# Substitutions in a nanobody against a Micromonospora NIPSNAP protein

The target is a NIPSNAP protein from Micromonospora.

Target sequence: MLKGLPEVVGVQVVGVLDFYDGPLDGLALYEGHEYWFAAVPEWITGAQVSEPRVLVLHEITAEQAARVWGEHRQLTAFAQGEGDREAWARAWDSRTTCDDAPAVGWFYLPPTYVE

Starting nanobody, numbered sequentially like the target: QVQLQESGGGLVQPGSSLRLSCAASGFNFRGFYMHWVRQAPGKGPEWVSIITRSGGLTNYATSVKGRFSISRDNPSKTLYLQMNSLRPEDSAVYYCARDLGAGGRHADGRGAYDYRGQGTQVTVSS

A model of the two together, with the target as the first chain:
Amino acid sequence: MLKGLPEVVGVQVVGVLDFYDGPLDGLALYEGHEYWFAAVPEWITGAQVSEPRVLVLHEITAEQAARVWGEHRQLTAFAQGEGDREAWARAWDSRTTCDDAPAVGWFYLPPTYVE
Amino acid sequence: QVQLQESGGGLVQPGSSLRLSCAASGFNFRGFYMHWVRQAPGKGPEWVSIITRSGGLTNYATSVKGRFSISRDNPSKTLYLQMNSLRPEDSAVYYCARDLGAGGRHADGRGAYDYRGQGTQVTVSS
């Protein structure tokens, strides 16, 4: 997965969709543009759960970014309501992921991020 | 509605091969890591395999590694399990399941499943 893919620095995580002990996928800013990020599972990298998470940055279009932002707003609103799990589940079942978009680099999860 | 429908099981002799299929509907199939699990009579579920969203990366339980191969076809929303060199201890009902979003990070894969279909019976006996 990471073969031939450069490490990139200066990535800011800005919109987290999936989360487990830290961000798993969502939107990031890199060099002034929006990208999709997705975690590389530890069973791929060989990293222990306590080691820094490795994420891949994917180039997406403005249209894809807008769709993902719309879904982020929808899912965040449901999560703030806490009692509407079925509505959240329906939104989650239909959400966009962009793991198929061209990979441009990988990065370690930054120590701080904007949700 | 989330639906998963398994097929392709059967009664076979030790050493045989079978290919299981799982037809998915009611959710964005390509957006989820997928699993195979199995359950023998009187036992709890046993995790078998995981595959990433794109299908590019896979992992297996040690008991099946080297013999089983998971794959997926995102356009047809179908998950597969190729089972080679089958043994009597592989006899079980096999289920496909979608990952709940952790991408296989759980030490215990049992908590990762959101839905399972009716399963497909695999019986390996002489």
């Amino acid at each position: 997965m990471l073969k031939g893919l450069p490490e990139v620095v200066g990535v800011q995580v800005v919109g987290v969709l999936d989360f487990y002990d830290g961000p798993l996928d969502g939107l990031a800013l890199y060099e002034g543009h929006e990208y999709w990020f997705a975690a590389v599972p530890e069973w791929i990298t060989g990293a222990q759960v306590s080691e820094p998470r490795v994420l891949v940055l994917h180039e997406i279009t403005a249209e894809q970014a807008a769709r993902v932002w719309g879904e982020h707003r929808q899912l965040t609103a449901f999560a703030q309501g806490e009692g509407d799990r079925e509505a959240w589940a329906r939104a989650w079942d239909s959400r966009t992921t962009c793991d198929d978009a061209p990979a441009v680099g990988w990065f370690y999860l930054p120590p701080t991020y904007v949700e | 509605q989330v639906q998963l429908q398994e097929s392709g099981g059967g009664l076979v002799q030790p050493g045989s091969s079978l290919r299981l299929s799982c037809a998915a509907s009611g959710f964005n199939f390509r957006g989820f890591y997928m699993h195979w699990v199995r359950q023998a009579p009187g036992k709890g579920p046993e995790w078998v395999s995981i595959i990433t969203r794109s299908g590019g990366l896979t992992n297996y339980a040690t008991s099946v590694k080297g013999r089983f191969s998971i794959s997926r076809d995102n356009p047809s929303k179908t998950l597969y399990l190729q089972m080679n060199s089958l043994r009597p201890e592989d006899s079980a009902v096999y289920y496909c399941a979608r990952d709940l979003g952790a991408g296989g990070r759980h030490a215990d894969g049992r908590g990762a499943y959101d839905y399972r279909g009716q399963g497909t019976q695999v019986t390996v006996s002489s």

All structures and effects on binding described here are computed by a model, not measured.

## CDR1 and the target's Trp92 helix

The first mutant carries F32L in CDR1, where the binder's Phe32 rests against target Trp92 and Asp93. It ranks lower than the start, which remains the parent sequence, the best design so far. The model cannot place the mutant reliably, but leucine plausibly covers this helix less well than a flat aromatic ring.

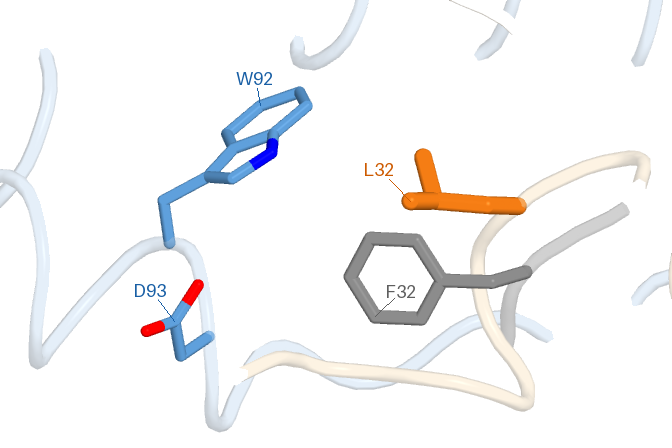
F32L beside target Trp92 and Asp93, with the old side chain in gray, the new one in orange and target residues in blue. Dashes in these pictures mark polar contacts in a single prediction; a bond that most other predictions lack is treated as absent in the text.

## CDR3 around target Glu42

R105Y replaces a CDR3 arginine that touches target Tyr20, forms a salt bridge with Glu42 and lies against the target's like-charged Arg53. The substitution is predicted to be beneficial and is carried forward. Tyr105 contacts target Leu24, Arg53 and the stretch from Ala39 to Glu42, with a backbone hydrogen bond to Glu42, and the binder's His106 now bonds to Glu42 too. Broader packing and relief of charge repulsion probably outweigh the lost salt bridge.

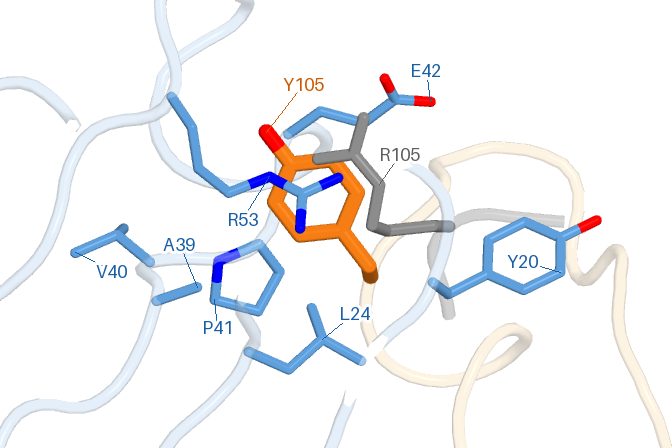
R105Y among target Tyr20, Leu24, Ala39 to Glu42, and Arg53.

A107Y enlarges a CDR3 alanine that touches target Trp43. The predicted effect is neutral, so the parent sequence keeps alanine. Tyrosine meets the same tryptophan and finds no new partner, while the binder's Arg53 loses its packing against target Asp99.

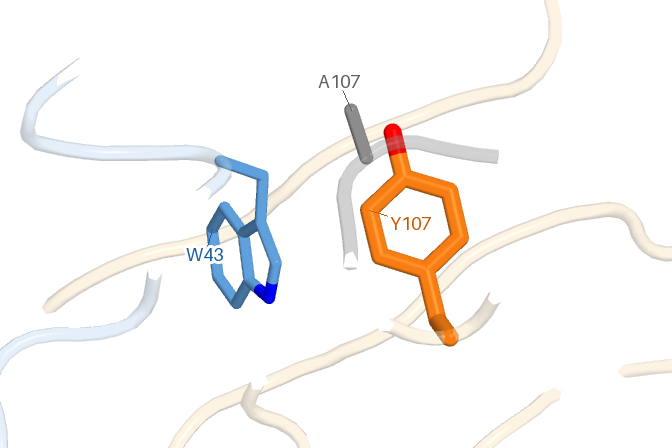
A107Y beside target Trp43, with the old binder laid onto the new pose.

A102G/R110E alters two CDR3 residues: Ala102, which leans on target Tyr20, and Arg110, which pairs with target Glu42. This mutant ranks higher and becomes the parent sequence. The Gly102 backbone hydrogen-bonds to target Asp18, whereas Glu110 only grazes Tyr20. Glycine's flexibility may let the loop settle closer, although neither substitution is tested alone.

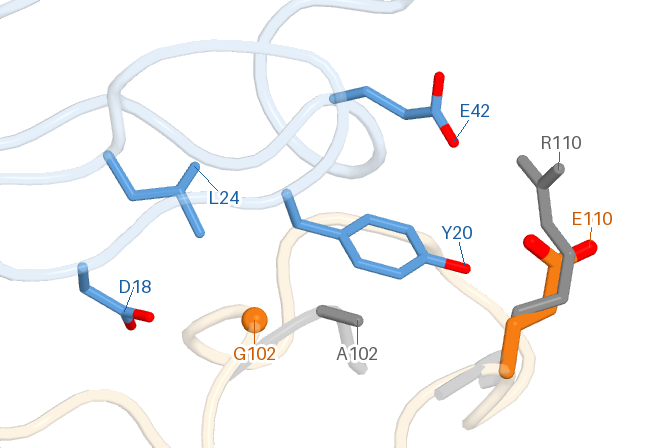
A102G/R110E with target Asp18, Tyr20, Leu24 and Glu42.

## Contacts from target Asp93 to Asp100

N28Y changes a CDR1 asparagine that touches target Ser94 and hydrogen-bonds to the backbones of Asp93 and Arg95. The mutant is expected to be a much weaker binder and is dropped. No dependable complex emerges. A bulky ring probably cannot reproduce the close polar fit of a short amide.

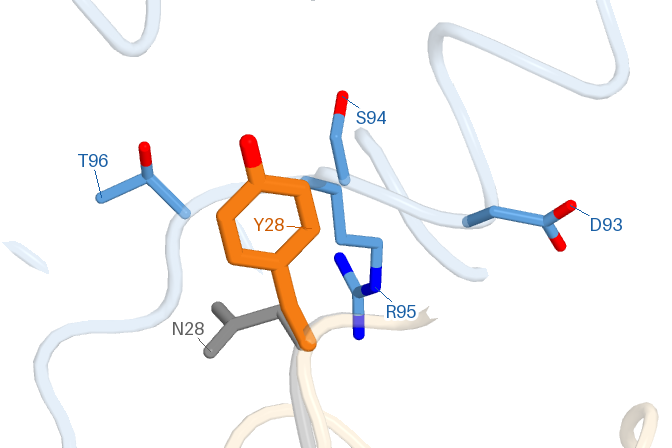
N28Y laid onto the earlier design's pose, near target Asp93 to Thr96.

Next door, F27E replaces the binder's ring lying against target Asp93. It is far inferior by the score and is not kept. Its binding mode is uncertain, but trading a packing surface for a negative charge beside an aspartate is likely to be costly.

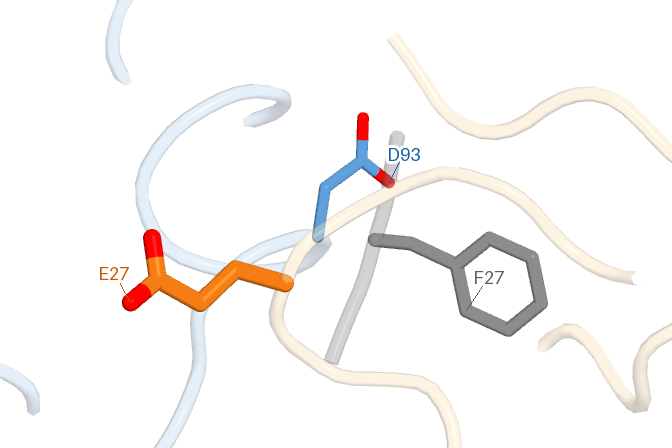
F27E laid onto the earlier design's pose, beside target Asp93.

N28Y/L100V combines the tyrosine at binder position 28 with a change at CDR3 Leu100, whose backbone bonds to target Trp92. The pair ranks far below the parent sequence and has no convincing placement. N28Y alone is enough for such a drop, so little can be learned about the valine.

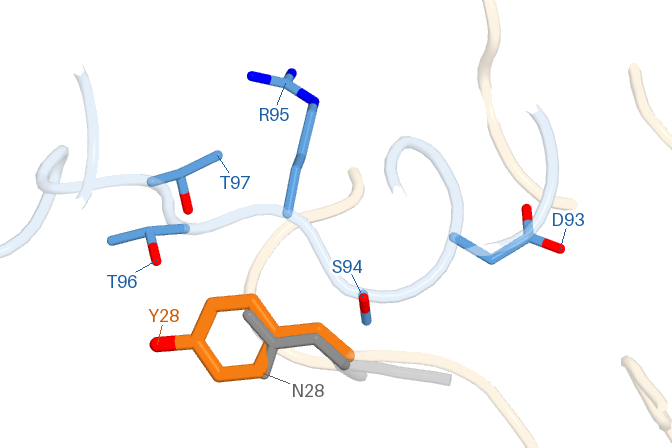
N28Y from the double mutant, with target Asp93 to Thr97.

In R53D/G103S, the binder's CDR2 Arg53 starts out salt-bridged to target Asp25 and Asp99, touching Thr97 and close to the positive Arg95. The backbone of CDR3 Gly103 bonds to target Asp18. The combination is predicted to be strongly deleterious and is set aside. The model finds no settled complex. An aspartate between two target acids should be repelled, though serine could also distort CDR3.

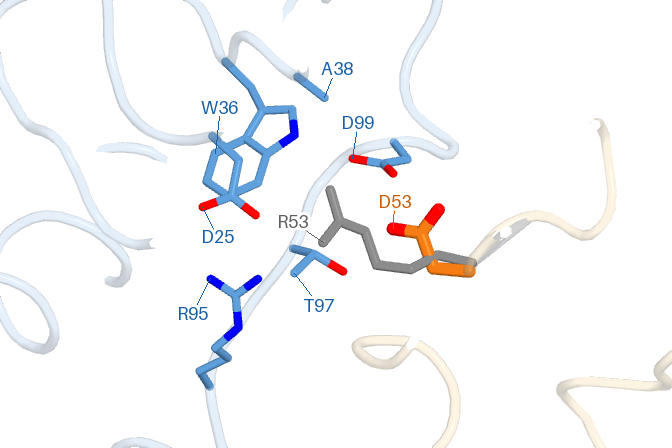
R53D laid onto the earlier design's pose, among target residues including Asp25, Arg95, Thr97 and Asp99.

R30N/I50V changes CDR1 Arg30, which in this parent sequence only brushes target Thr97 and Asp100, and CDR2 Ile50, which sits against target Trp43. The ranking is essentially unchanged, and neither substitution is retained. Asn30 still skims Thr97 and Val50 still reaches Trp43, which may explain the tolerance. Elsewhere, binder Ala107 gains a backbone bond to target Glu42 as Gly102 loses its bond to Asp18.

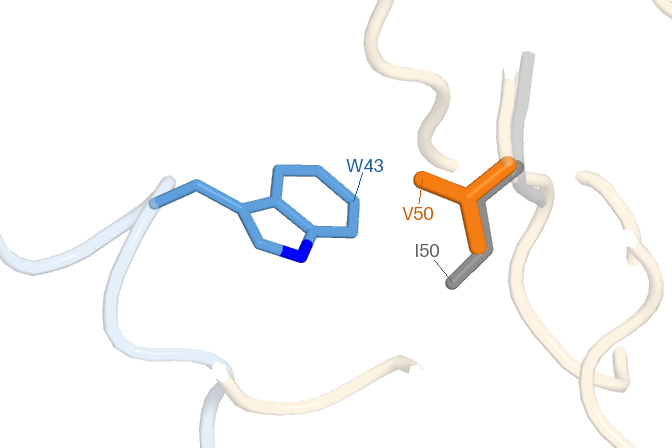
I50V beside target Trp43.

G31K puts a long, charged side chain on a CDR1 glycine that makes only glancing contact with target Arg95 and Thr97. It ranks far lower, and glycine stays. With no trustworthy structure, one can only infer that lysine is crowded, is repelled by Arg95 or disturbs a backbone shape that needs glycine.

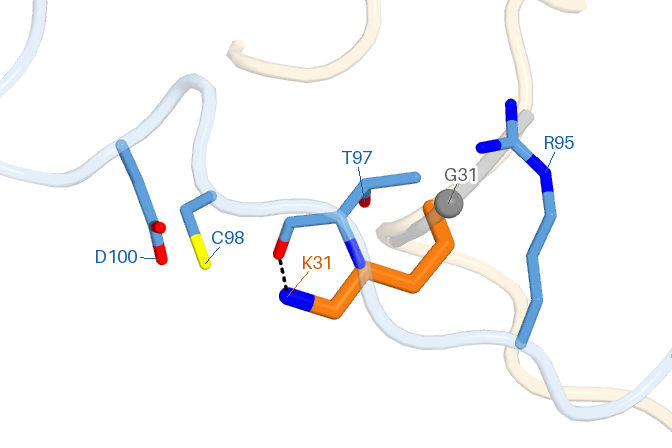
G31K near target Arg95, Thr97, Cys98 and Asp100.

G31N/Y105F changes the same glycine and removes the hydroxyl from binder Tyr105, which lies along target Ala39 to Glu42. The mutant is far inferior by the score and is discarded. Phe105 keeps the tyrosine's contacts, and Asn31 adds hydrogen bonds to target Thr97 and the backbones of Asp93 and Arg95. However, binder Phe27 leaves Asp93, while Asn28 rearranges its bonds there and loses target Ser94. Disturbance of CDR1 is a reasonable suspect, though it is not isolated. Extra hydrogen bonds need not help when neighboring contacts suffer.

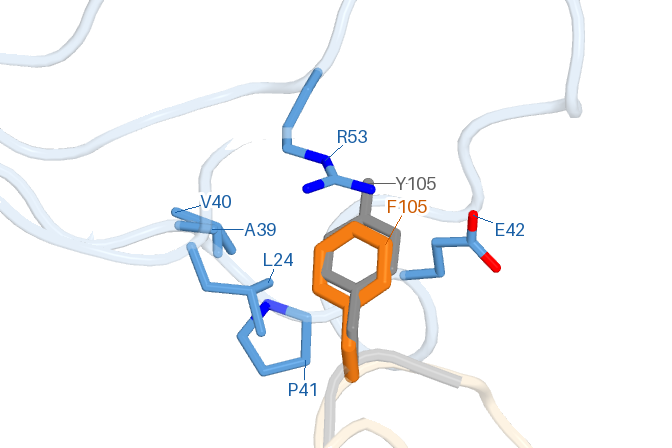
Y105F among target Leu24, Ala39 to Glu42, and Arg53.

F27T/I50V shrinks the binder's Phe27, which contacts target Asp93, and Ile50, which contacts target Trp43. Much weaker binding is predicted, so the parent sequence stands. The model offers no reliable arrangement. Because I50V is tolerated alongside R30N, the missing ring is the likelier cause, suggesting that F27E suffers from more than its charge.

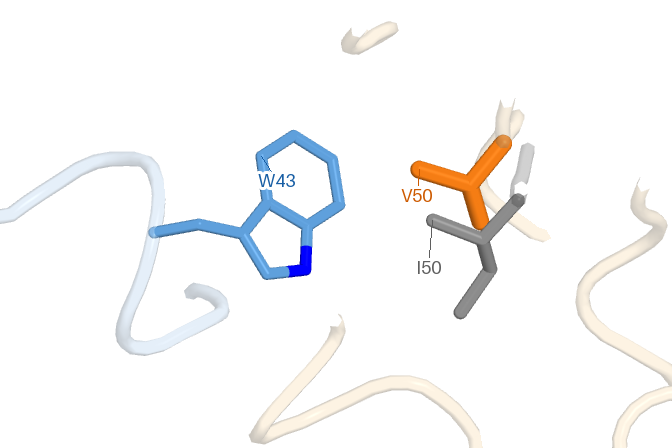
I50V from F27T/I50V, next to target Trp43.

R53N/H106V replaces the binder arginine that bridges target Asp25 and Asp99, along with the CDR3 histidine that touches target Tyr20 and bonds to Glu42. It ranks far lower and is rejected, with its contacts left uncertain. Both mutants that remove the positive charge at binder position 53 fare badly, which fits a need for those salt bridges, but each carries a second substitution.

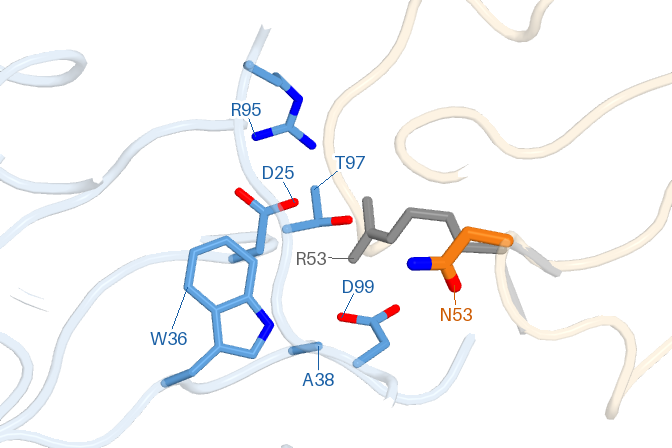
R53N laid onto the earlier design's pose, among target residues including Asp25, Arg95, Thr97 and Asp99.

## CDR3 and CDR2 around target Tyr20 and Trp43

L100I/G102R changes two CDR3 residues that bond through their backbones, Leu100 to target Trp92 and Gly102 to target Asp18. The mutant is superior by the score and becomes the parent sequence. Both bonds disappear: Ile100 only grazes Trp92, and Arg102 lies against target Tyr20. Contacts with target Trp43 also shift, as binder Tyr33 and Thr58 engage it while Leu57 and Gly104 let go. Arginine against an aromatic ring may be favorable, but the isoleucine or the wider adjustment could equally contribute.

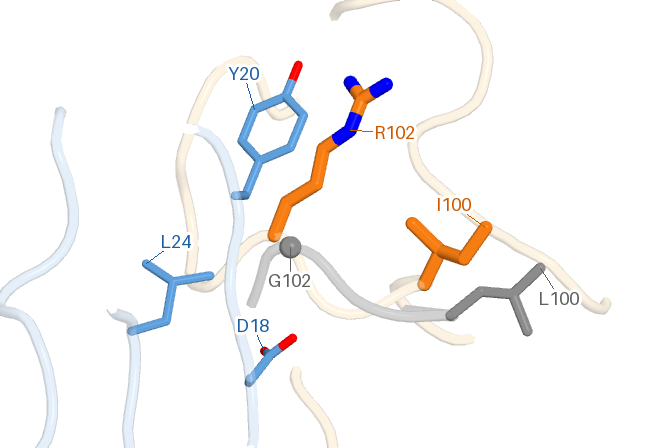
L100I/G102R with target Asp18, Tyr20 and Leu24.

Y105G/H106G strips two rings from CDR3. Here Tyr105 contacts target Tyr20, Leu24, Pro41, Glu42 and Arg53 and bonds to the Val40 backbone, while His106 bonds to target Tyr20 and Glu42. The pair is predicted to be highly deleterious and is not adopted. No clear binding mode remains, probably because the glycines remove a broad packing surface and loosen the loop.

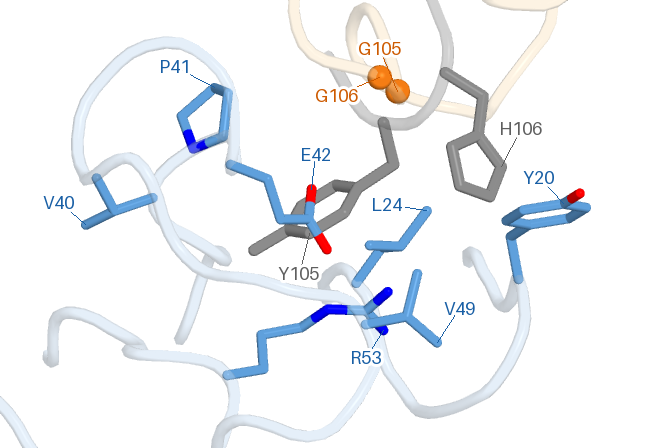
Y105G/H106G among target residues including Tyr20, Leu24, Val40, Pro41, Glu42 and Arg53.

N59F/R102K alters CDR2 Asn59, which adjoins target Trp43, and the binder arginine resting on target Tyr20. It ranks far below the parent sequence, which is retained. The complex cannot be modelled with confidence, so contacts do not explain the loss. Phenylalanine might crowd Trp43, or lysine might suit Tyr20 less well than arginine does.

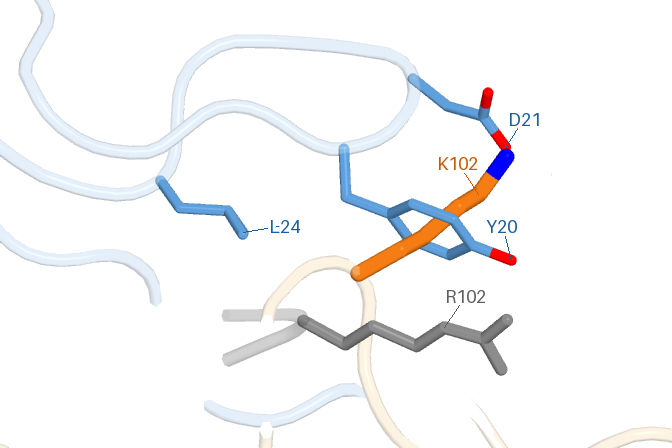
R102K laid onto the earlier design's pose, near target Tyr20, Asp21 and Leu24.

H106N replaces the binder histidine that both touches and hydrogen-bonds to target Tyr20, with its backbone bonded to Glu42. The mutant is expected to be a weaker binder, so histidine stays. Asn106 preserves both interactions with Tyr20 but lacks the Glu42 bond, suggesting that the ring helps position the loop.

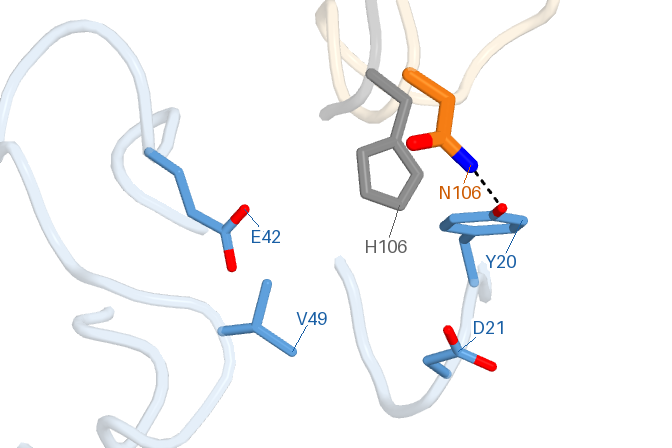
H106N with target Tyr20, Asp21, Glu42 and Val49.

A107Y is now made in a parent sequence where Ala107 has no consistent contact with the target. It ranks higher and is kept. Tyr107 lies against target Glu42 and Trp43, and binder Gly104 gains a backbone-to-backbone bond with Glu42. The same substitution is neutral earlier in the series, so the intervening CDR3 changes probably put the ring in a more useful position.

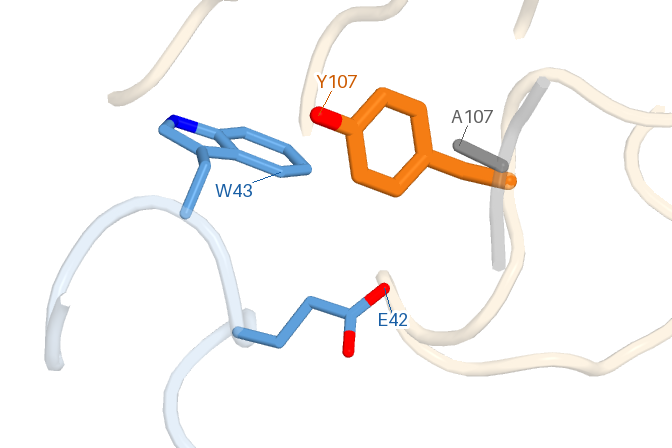
A107Y beside target Glu42 and Trp43.

## The whole interface

This last mutant is the best overall. It carries L100I/A102R/R105Y/A107Y/R110E relative to the start, all in CDR3, ranks far higher than the start and has a confidently predicted interface.

Final sequence: QVQLQESGGGLVQPGSSLRLSCAASGFNFRGFYMHWVRQAPGKGPEWVSIITRSGGLTNYATSVKGRFSISRDNPSKTLYLQMNSLRPEDSAVYYCARDIGRGGYHYDGEGAYDYRGQGTQVTVSS

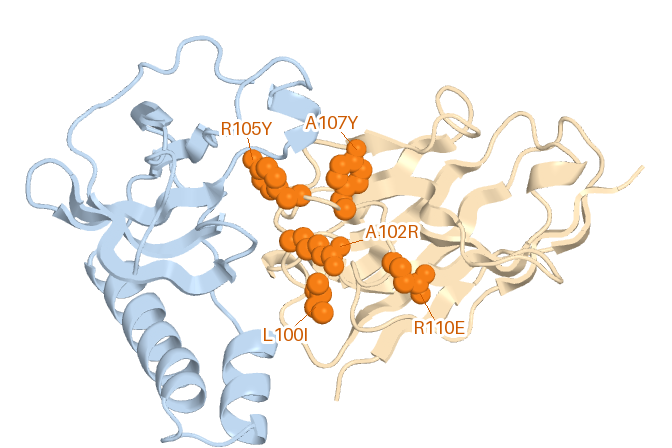
The final complex, with the target in pale blue, the binder in pale orange and side chains that differ from the start as orange spheres.

The predictions favor a binder with rings in CDR3: Tyr105 along target Val40 to Glu42, His106 against Tyr20 and, given a suitable loop, Tyr107 over Glu42 and Trp43. Binder Arg102 on target Tyr20 is favored in combination with Ile100. Salt bridges to Glu42 appear dispensable, whereas target Asp25 and Asp99 seem to call for the positive charge of binder Arg53.

In CDR1, the predictions favor aromatic side chains at 27 and 32 against the target's Trp92 helix, a small amide at 28 and glycine at 31. Binder positions 30 and 50 tolerate the modest changes tried. They argue against removing the interface rings, adding bulk at 28 or 31, and placing acids opposite the target's aspartates.